User: What chemical problem does this site on the actinomycete AsnC/Lrp transcription regulator ligand binding domain pose for an antibody Fv?
The target sequence: MVDPAAVGLGFEVLVNVTMEREDSATIGEFETALAAVREVRHAERLFGDPDYLLRVVTADLAGYAVLRDEKLATLPGVQRMTSTIVMKRIVEDRPLPVGPVHGTVRARPRRRQP
The starting design: VH: QVQLQQSGADLVRPGASVKLSCTASGFTSDGLNMHWVKQRPEQGLEWIGRIHLGNGNTKYAPKFQDKATLTADTSSNTAYLQLSSLTSEDTAVYYCGRLAEDGSWGQGTTLTVSS VL: DIVMTQSQKLMSTSVGDRVSITCKASQIDVDDVAWYQQKPGQSPKPLIYLDFARYTGVPDRFTGSGSGTDFTLTINNVQSDDLADYFCLQTAQTPYTFGAGTKLELK

This is the structural model for those sequences.
Amino acid sequence: MVDPAAVGLGFEVLVNVTMEREDSATIGEFETALAAVREVRHAERLFGDPDYLLRVVTADLAGYAVLRDEKLATLPGVQRMTSTIVMKRIVEDRPLPVGPVHGTVRARPRRRQP
Amino acid sequence: QVQLQQSGADLVRPGASVKLSCTASGFTSDGLNMHWVKQRPEQGLEWIGRIHLGNGNTKYAPKFQDKATLTADTSSNTAYLQLSSLTSEDTAVYYCGRLAEDGSWGQGTTLTVSS
Amino acid sequence: DIVMTQSQKLMSTSVGDRVSITCKASQIDVDDVAWYQQKPGQSPKPLIYLDFARYTGVPDRFTGSGSGTDFTLTINNVQSDDLADYFCLQTAQTPYTFGAGTKLELK
């Protein structure tokens, strides 16, 4: 996997999205459009609020501002969007802890919104 | 750097319609969303809506859904704000602007609605 | 709609001072706040986006901060050229909404 920083995409933002409506048509349109946004590295639909958590990468903060206004805020059905800049990654893609080996659990921690 | 040139001041009668323009020029590698804002001294700044100059997609503030129509001409990089059924409440300065990277605003267009 | 409240409509200051202009959102998780400067007869000039980021060309003495509902534009070492109206704008949720503005003037 290519390190985003090595190709000039080292700016990472976690984006929380709240939808206007939760009907299947609205969700389907949003998810289809979201899948086309190449800067989105990771996207999860959540139970509760927010409805989605996105991890996006850009070259810099100004590039994120353009991405947000141009491609993210205009996704169909978006009511609210909040941005959390990633300052440091402490644990990434750690190997899974597997049984029956008696050892420490090696689970990827969920990122916390500040 | 992008420059935003707005149409000149206009004086119109109540009940009429007017179409204000905003032309983007200069080198742009950024997004194509153009935002419109109304400013009155006592009411401050109000976001009217946005239009994407490339595909014409719009979003309006609910307050302006029945007052404003946003259109665009992609061949000339021009956004338009049409205001209908004009009243004295529509007397204001209208700005076009970009909220992204450079945050540029046009010079403003003064609209006066007078009987 | 999210209401952005700038409780101070007028602030008096002196050249060289540090001034903090506040803006409060009517609900939590508003974290895409911008700040603008406007002088009489001119269009708004961008200062800050995404709460803390300066637009290109904006001097370091302008800083943005805050989170949740409370946002602040701080001007260090105020200069006479900084005397203007200042507005916050939230872009987290449509319709986007501005604060009513804070006028900064000399004592």
């Amino acid at each position: 996997m290519v390190d985003p920083a090595a190709v000039g995409l080292g700016f990472e933002v976690l984006v929380n999205v709240t939808m206007e409506r939760e009907d299947s048509a609205t969700i389907g349109e949003f998810e289809t459009a979201l899948a086309a946004v190449r800067e989105v590295r990771h996207a999860e639909r959540l139970f509760g609020d927010p409805d989605y958590l996105l991890r996006v990468v850009t070259a810099d903060l100004a590039g994120y501002a353009v991405l947000r206004d141009e491609k993210l805020a205009t996704l169909p059905g978006v009511q609210r969007m909040t941005s959390t800049i990633v300052m440091k990654r402490i644990v990434e893609d750690r190997p899974l802890p597997v049984g029956p080996v008696h050892g420490t659990v090696r689970a990827r921690p969920r990122r916390r919104q500040p | 750097q992008v420059q935003l040139q707005q149409s000149g001041a206009d004086l119109v009668r109540p009940g009429a319609s007017v179409k204000l323009s905003c032309t983007a020029s200069g080198f742009t590698s950024d997004g194509l969303n153009m935002h419109w804002v109304k400013q009155r001294p006592e009411q401050g700044l109000e976001w009217i809506g946005r239009i994407h100059l490339g595909n014409g997609n719009t979003k309006y503030a609910p307050k302006f859904q029945d007052k404003a129509t946003l259109t665009a001409d992609t061949s000339s990089n021009t956004a338009y704000l049409q205001l209908s059924s004009l009243t004295s409440e529509d007397t204001a300065v209208y700005y076009c602007g970009r909220l992204a990277e450079d945050g540029s605003w046009g010079q403003g267009t003064t609209l006066t609605v007078s009987s | 709609d999210i209401v952005m409240t700038q409780s101070q409509k007028l602030m008096s200051t002196s050249v060289g001072d540090r001034v903090s202009i506040t803006c409060k959102a009517s609900q939590i998780d508003v974290d895409d706040v911008a700040w603008y400067q406007q002088k009489p007869g001119q269009s708004p000039k961008p200062l800050i986006y995404l709460d803390f980021a300066r637009y290109t060309g904006v001097p370091d003495r302008f800083t943005g901060s805050g989170s949740g509902t409370d946002f602040t534009l701080t001007i260090n070492n105020v200069q006479s050229d900084d005397l203007a109206d200042y507005f916050c704008l939230q872009t987290a949720q449509t319709p986007y909404t501005f604060g009513a503005g804070t006028k900064l003037e000399l004592k």

Model: The binder must cover a helix that runs from hydrophobic Leu61 to charged Arg68, Asp69 and Glu70, and also meet the backbone of a strand around Arg80. All structures and binding effects here are predicted rather than measured. Numbering is sequential along each chain; binder residues are marked VH or VL, and unmarked ones are the target's.

User: The starting design is the initial parent sequence. VH Asn33 hydrogen-bonds to the Asp69 backbone. What happens with glycine in its place?

Model: Predicted binding stays put, so the parent stands. Glycine only grazes Glu70, while VL Thr94 gains a bond to the Gln79 backbone. The asparagine's bond seems dispensable.

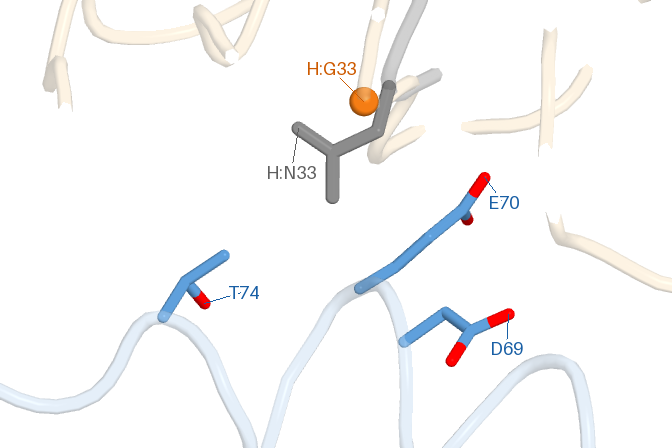
Glycine in place of VH Asn33 near Asp69 and Glu70, with old side chains gray, new ones orange and target residues blue. Here and below, any dashes link polar atoms that lie close in one sampled model; the text counts only contacts that most of the models share.

User: Is tyrosine in place of VH Asn33, with glycine in place of VH Asp30, which has no steady target contact, an improvement or a regression?

Model: A large predicted regression, with no reliable bound arrangement to inspect. The ring may not fit, or glycine may loosen the loop; the pair cannot be separated.

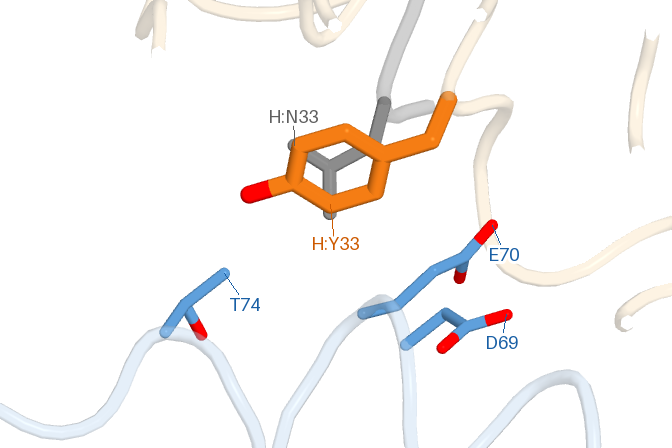
Tyrosine in place of VH Asn33, with Asp69, Glu70 and Thr74.

User: VH Glu101 rests against Ala62. Does serine in its place hurt binding?

Model: No, it is predicted to help, and this becomes the parent sequence. Serine just brushes Val66, and VL Leu50 gains contact with Ala65. Removing a negative charge near a helix carrying Asp69 and Glu70 probably relieves repulsion.

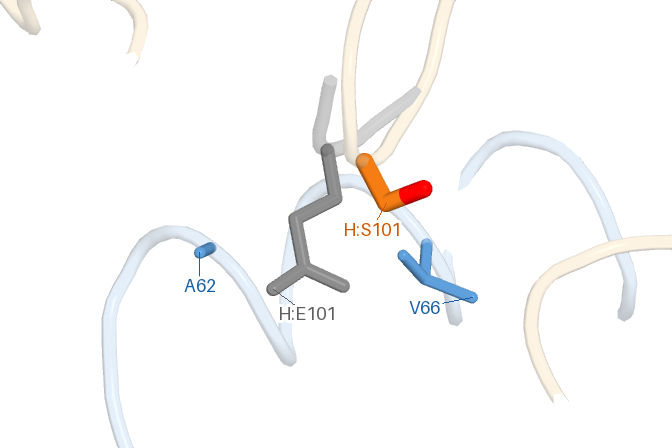
Serine in place of VH Glu101, with Ala62 and Val66.

User: In this parent, VH Asn33 bonds to the Asp69 backbone and, through its own backbone, to Glu70. Which way does alanine in its place shift affinity?

Model: Upward in the prediction, and the change is kept. Alanine and VH His35 pack on Asp69, VH Ser29 bonds to Glu70, and VH His52 to that residue's backbone. A methyl group may let the loops settle closer while supplying packing that glycine cannot.

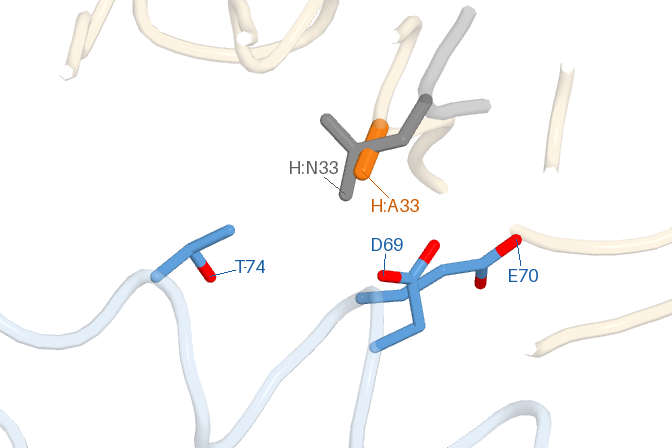
Alanine in place of VH Asn33, with Asp69, Glu70 and Thr74.

User: Besides that bond, VH His52 packs on Thr74. Does phenylalanine in its place enhance affinity?

Model: No, predicted affinity is greatly diminished. The ring still meets Thr74 but cannot bond to the Glu70 backbone. VH Ser29 also loses its bond and VH Arg50 its Thr74 packing, suggesting that the histidine organizes this polar patch.

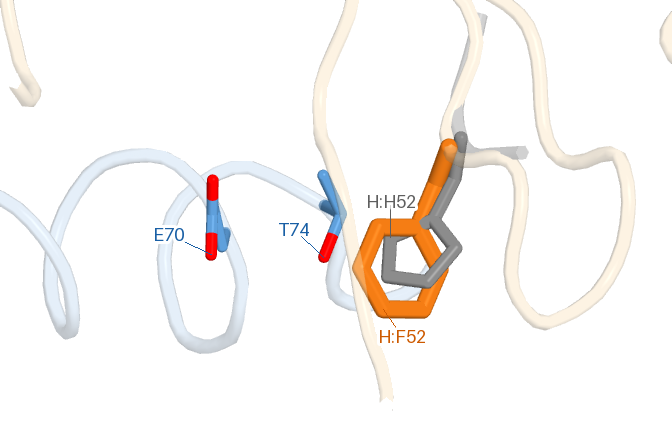
Phenylalanine in place of VH His52, with Glu70 and Thr74.

User: VL Asp29 lightly touches Arg80 and Thr82. Does asparagine in its place make a better binder?

Model: No, it is predicted to be on par, so aspartate stays. The new residue bonds to Arg80 through its backbone, which needs no particular side chain. The charge here seems to matter little.

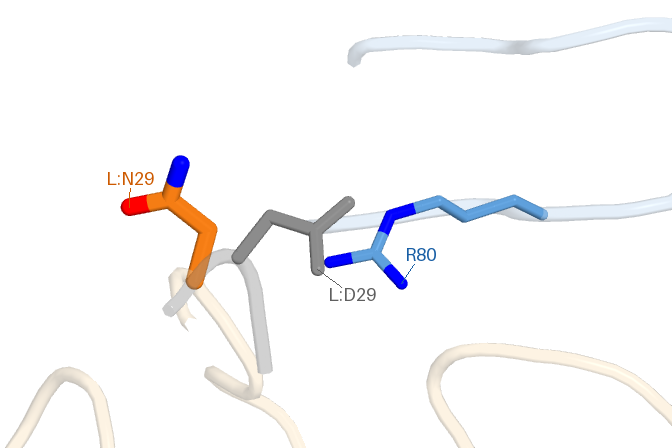
Asparagine in place of VL Asp29, beside Arg80.

User: VL Gln93 packs on and hydrogen-bonds to Arg80, and VL Thr94 bonds to the Gln79 backbone through both side chain and backbone. What happens with aspartate in place of Gln93 and isoleucine in place of Thr94?

Model: Predicted binding increases, and both changes enter the parent sequence. Aspartate forms a salt bridge with Arg80, while isoleucine holds Gln79 through its backbone alone. VL Asp32 also bonds to Ser83. Charge pairing may help, but neither change can be credited separately.

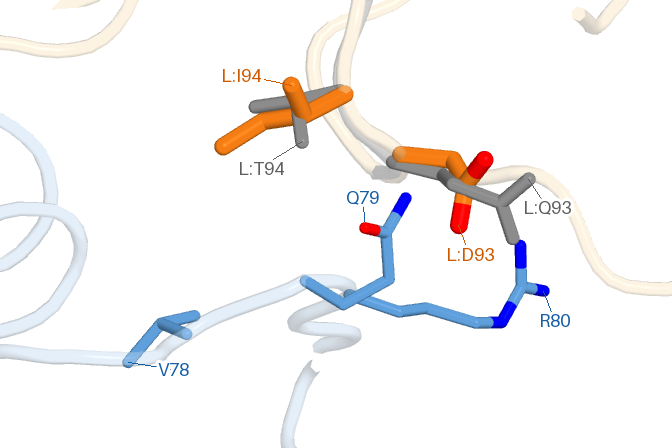
Aspartate in place of VL Gln93 and isoleucine in place of VL Thr94, with Val78, Gln79 and Arg80.

User: VH Asn57 grazes Thr74. Is glutamine in its place an improvement or a regression?

Model: Neither; the predictions are level and the parent stands. The longer amide also reaches Leu75 and Pro76, apparently too lightly to matter.

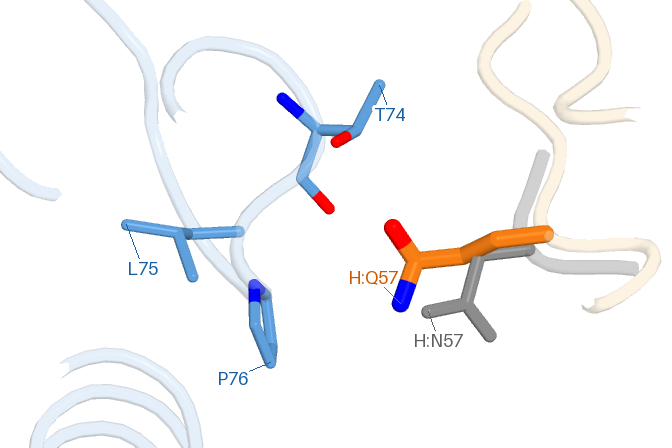
Glutamine in place of VH Asn57, with Thr74, Leu75 and Pro76.

User: VH Arg98 forms a salt bridge with Glu70. Does alanine in its place hurt?

Model: No, it is essentially neutral in the model, and is not adopted. Alanine has no steady target contact, though VH Ala100 now packs on Asp69. The bridge may barely repay the cost of taking its charges out of water.

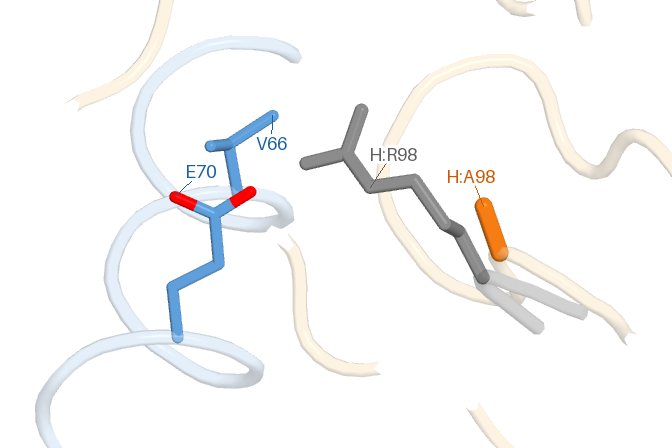
Alanine in place of VH Arg98, with Val66 and Glu70.

User: VH Gly31 skims Glu70, while VL Asp31 packs on Thr82 and bonds to the Ser83 backbone. Which way does affinity move with arginine in place of that glycine and isoleucine in place of that aspartate?

Model: Downward, by prediction. Arginine lies against Val66, and isoleucine packs on Thr82 and Ser83 without the bond. VH Ser29, VH His52 and VH Arg98 all let go of Glu70, which the backbones of VH Leu32 and VH Ala33 take up. That rearrangement may be the cost, though neither change is isolated.

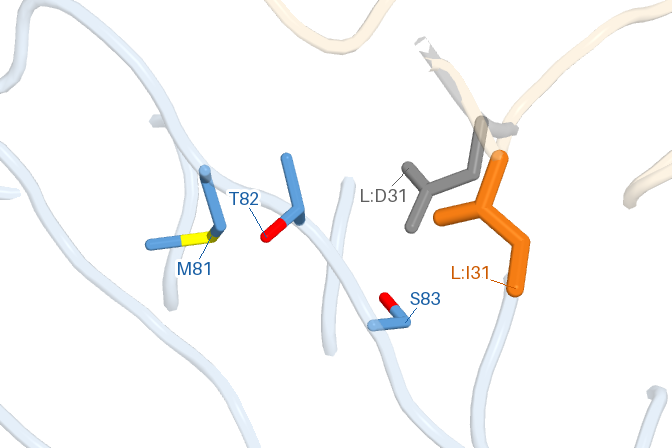
Isoleucine in place of VL Asp31, with Met81, Thr82 and Ser83.

User: VH Leu32 brushes Glu70, and VH Lys59 forms a salt bridge with Glu20. Do tyrosine in place of Leu32 and methionine in place of Lys59 enhance affinity?

Model: No, computed affinity is diminished. Tyrosine still only brushes Glu70, methionine trades the bridge for a faint touch on Val78, and VH Ala33 comes off Asp69. The lost charge pair or the bulkier ring could be responsible.

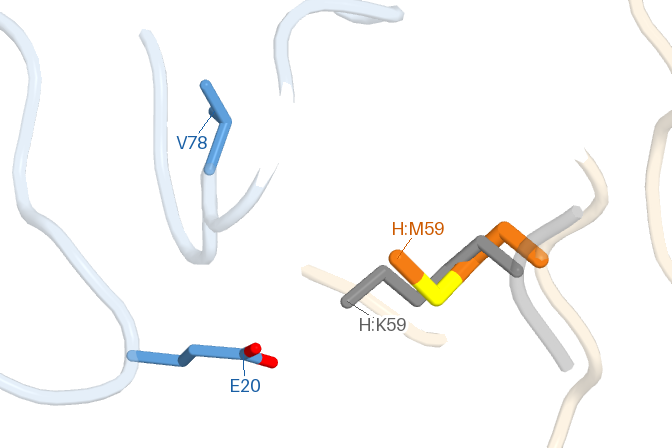
Methionine in place of VH Lys59, with Glu20 and Val78.

User: VH Arg50 bonds to the Ala73 backbone and packs on Thr74. Do tryptophan in its place and glutamine in place of VL Asp31, the partner of Thr82 and Ser83, make a better binder?

Model: No, the two designs are predicted to be on par, and the parent stays. Tryptophan keeps the Thr74 packing, and glutamine only skims Ser83 and Thr84. Both old hydrogen bonds go, so neither looks essential, although a new bond from the VH Ala100 backbone to Asp69 may compensate.

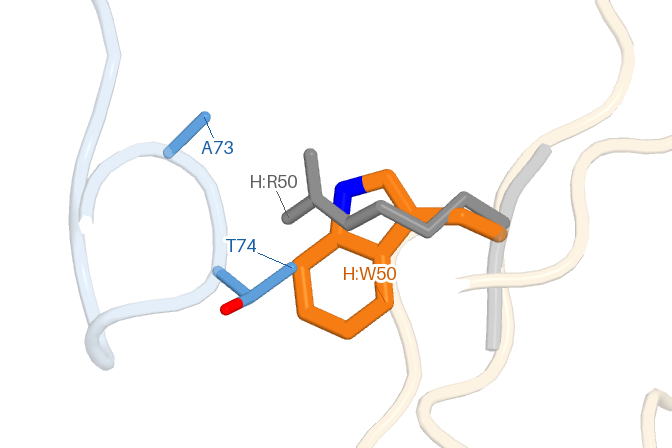
Tryptophan in place of VH Arg50, with Ala73 and Thr74.

User: VL Val30 is in slight contact with Arg80. What happens with threonine in its place?

Model: Modelled binding holds steady, so valine remains. The similarly shaped threonine touches Arg80 just as lightly. The VL Asp93 salt bridge disappears without evident cost, which cautions against crediting it for the earlier gain.

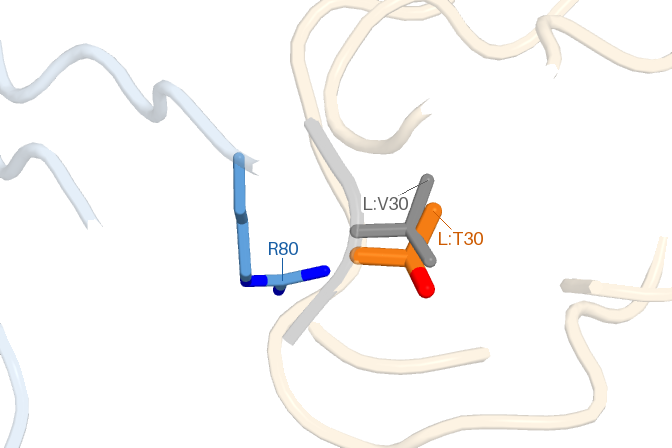
Threonine in place of VL Val30, beside Arg80.

User: Is glycine in place of VL Val30, with glutamine in place of VH Asn57, an improvement or a regression? The old residues graze Arg80 and Thr74, respectively.

Model: Neither, as predicted, and the parent is retained. Glutamine now packs on Thr74 and bonds to its backbone, while glycine skims Thr82 and Ser83. VL Gln27 takes over from VL Asp29 in bonding to Arg80, so the loop seems to exchange comparable contacts.

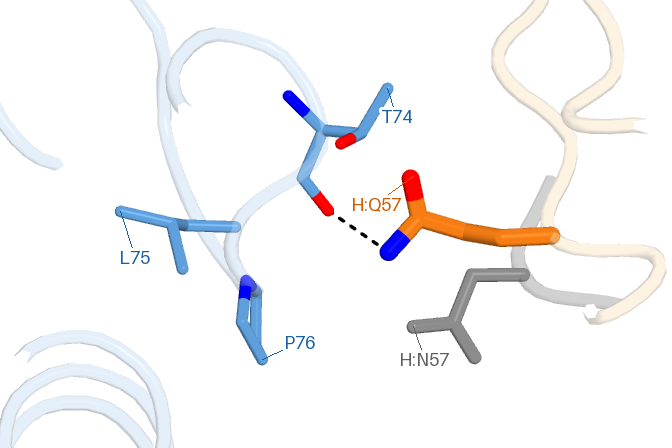
Glutamine in place of VH Asn57, with Thr74, Leu75 and Pro76.

User: Does serine in place of VH Arg98, the salt-bridge partner of Glu70, hurt binding?

Model: No, the computed effect is neutral, and arginine stays. Like alanine, serine makes no lasting target contact, reinforcing the inference that this bridge is optional.

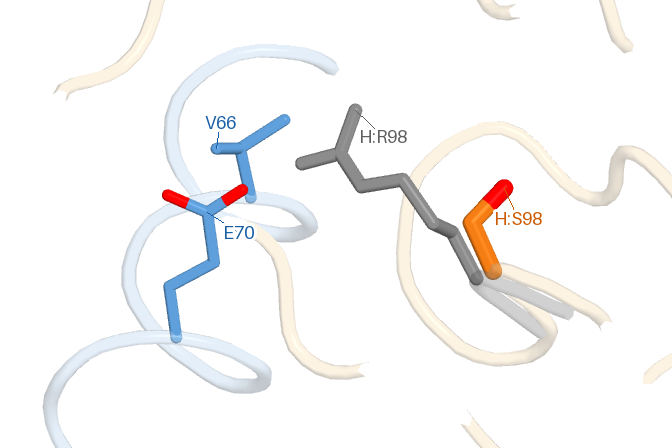
Serine in place of VH Arg98, with Val66 and Glu70.

User: VL Tyr49, a framework residue, packs on Leu61, Ala62 and Ala65 and bonds to the Ala62 backbone. Which way does leucine in its place shift affinity?

Model: Downward; affinity is expected to drop. Leucine reaches only Ala65, while VL Leu50 loses Ala65 and VL Phe52 loses Leu61. The broad ring and its hydroxyl probably seat this cluster on the helix.

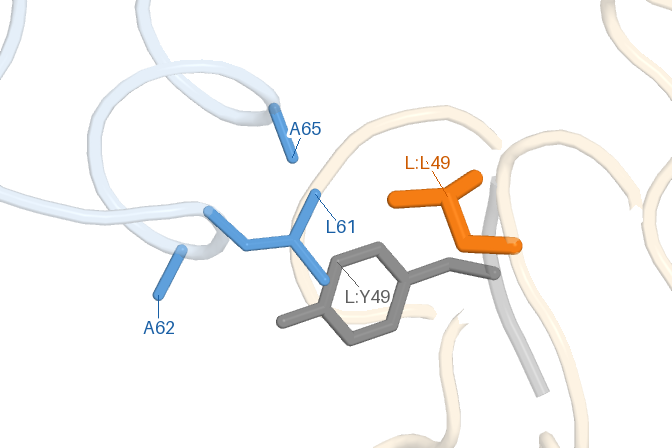
Leucine in place of VL Tyr49, with Leu61, Ala62 and Ala65.

User: VL Ala53 packs on Leu61. Does asparagine in its place enhance affinity?

Model: No, predicted affinity falls. Asparagine still meets Leu61, but VL Phe52 loses that contact, VL Leu50 leaves Ala65, and VL Asp32 drops its bond to Ser83. A larger, polar group likely disturbs the hydrophobic cluster.

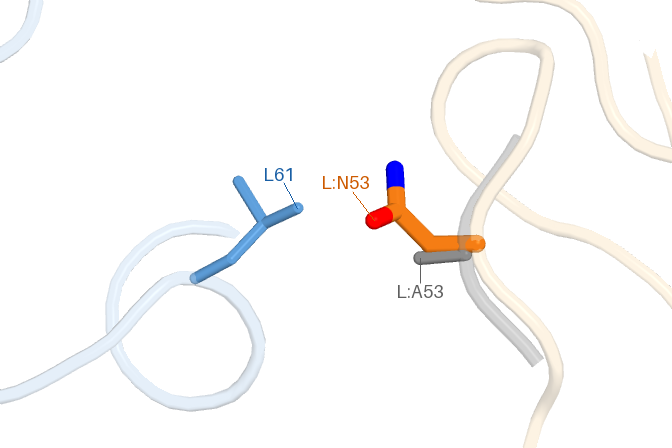
Asparagine in place of VL Ala53, beside Leu61.

User: Which design comes out best overall?

Model: The one with alanine in place of VH Asn33, serine in place of VH Glu101, aspartate in place of VL Gln93 and isoleucine in place of VL Thr94. It is predicted to bind far better than the start, with a confidently modelled interface.
Its sequence: VH: QVQLQQSGADLVRPGASVKLSCTASGFTSDGLAMHWVKQRPEQGLEWIGRIHLGNGNTKYAPKFQDKATLTADTSSNTAYLQLSSLTSEDTAVYYCGRLASDGSWGQGTTLTVSS VL: DIVMTQSQKLMSTSVGDRVSITCKASQIDVDDVAWYQQKPGQSPKPLIYLDFARYTGVPDRFTGSGSGTDFTLTINNVQSDDLADYFCLQTADIPYTFGAGTKLELK

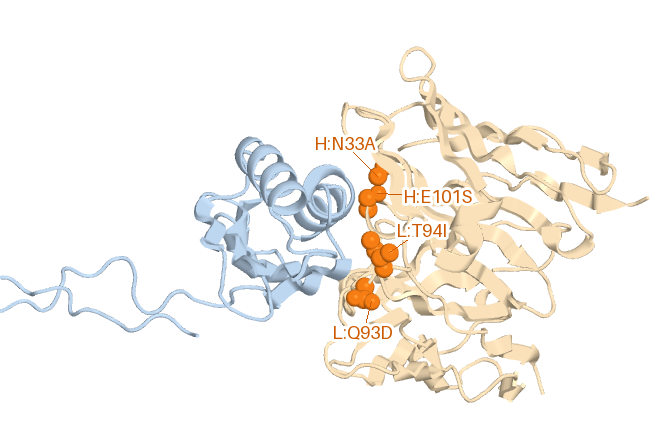
The whole final complex, target pale blue and binder pale orange, with side chains that differ from the start as orange spheres.

User: What does this target want from a binder?

Model: Around Leu61 and Ala65, the predictions favor a hydrophobic cluster: tyrosine at VL 49 and compact alanine at VL 53, alongside VL Leu50 and VL Phe52. Near Val66, Asp69 and Glu70, they favor small, uncharged residues, alanine at VH 33 and serine at VH 101, with VH His52 bonding to the Glu70 backbone.

Along the strand, they favor VL Asp93 and VL Ile94 as a pair, with backbone bonds to Gln79 and Met81. VL Asp32 pairs with Arg68 and VH His35 with Asp69, though neither is varied. VH 57, VH 98, VL 29 and VL 30 tolerate the alternatives tried.

The predictions argue against phenylalanine at VH 52, leucine at VL 49, asparagine at VL 53 and glutamate at VH 101. More tentatively, since those changes come in pairs, they discourage bulk at VH 31 to 33 and giving up VH Lys59.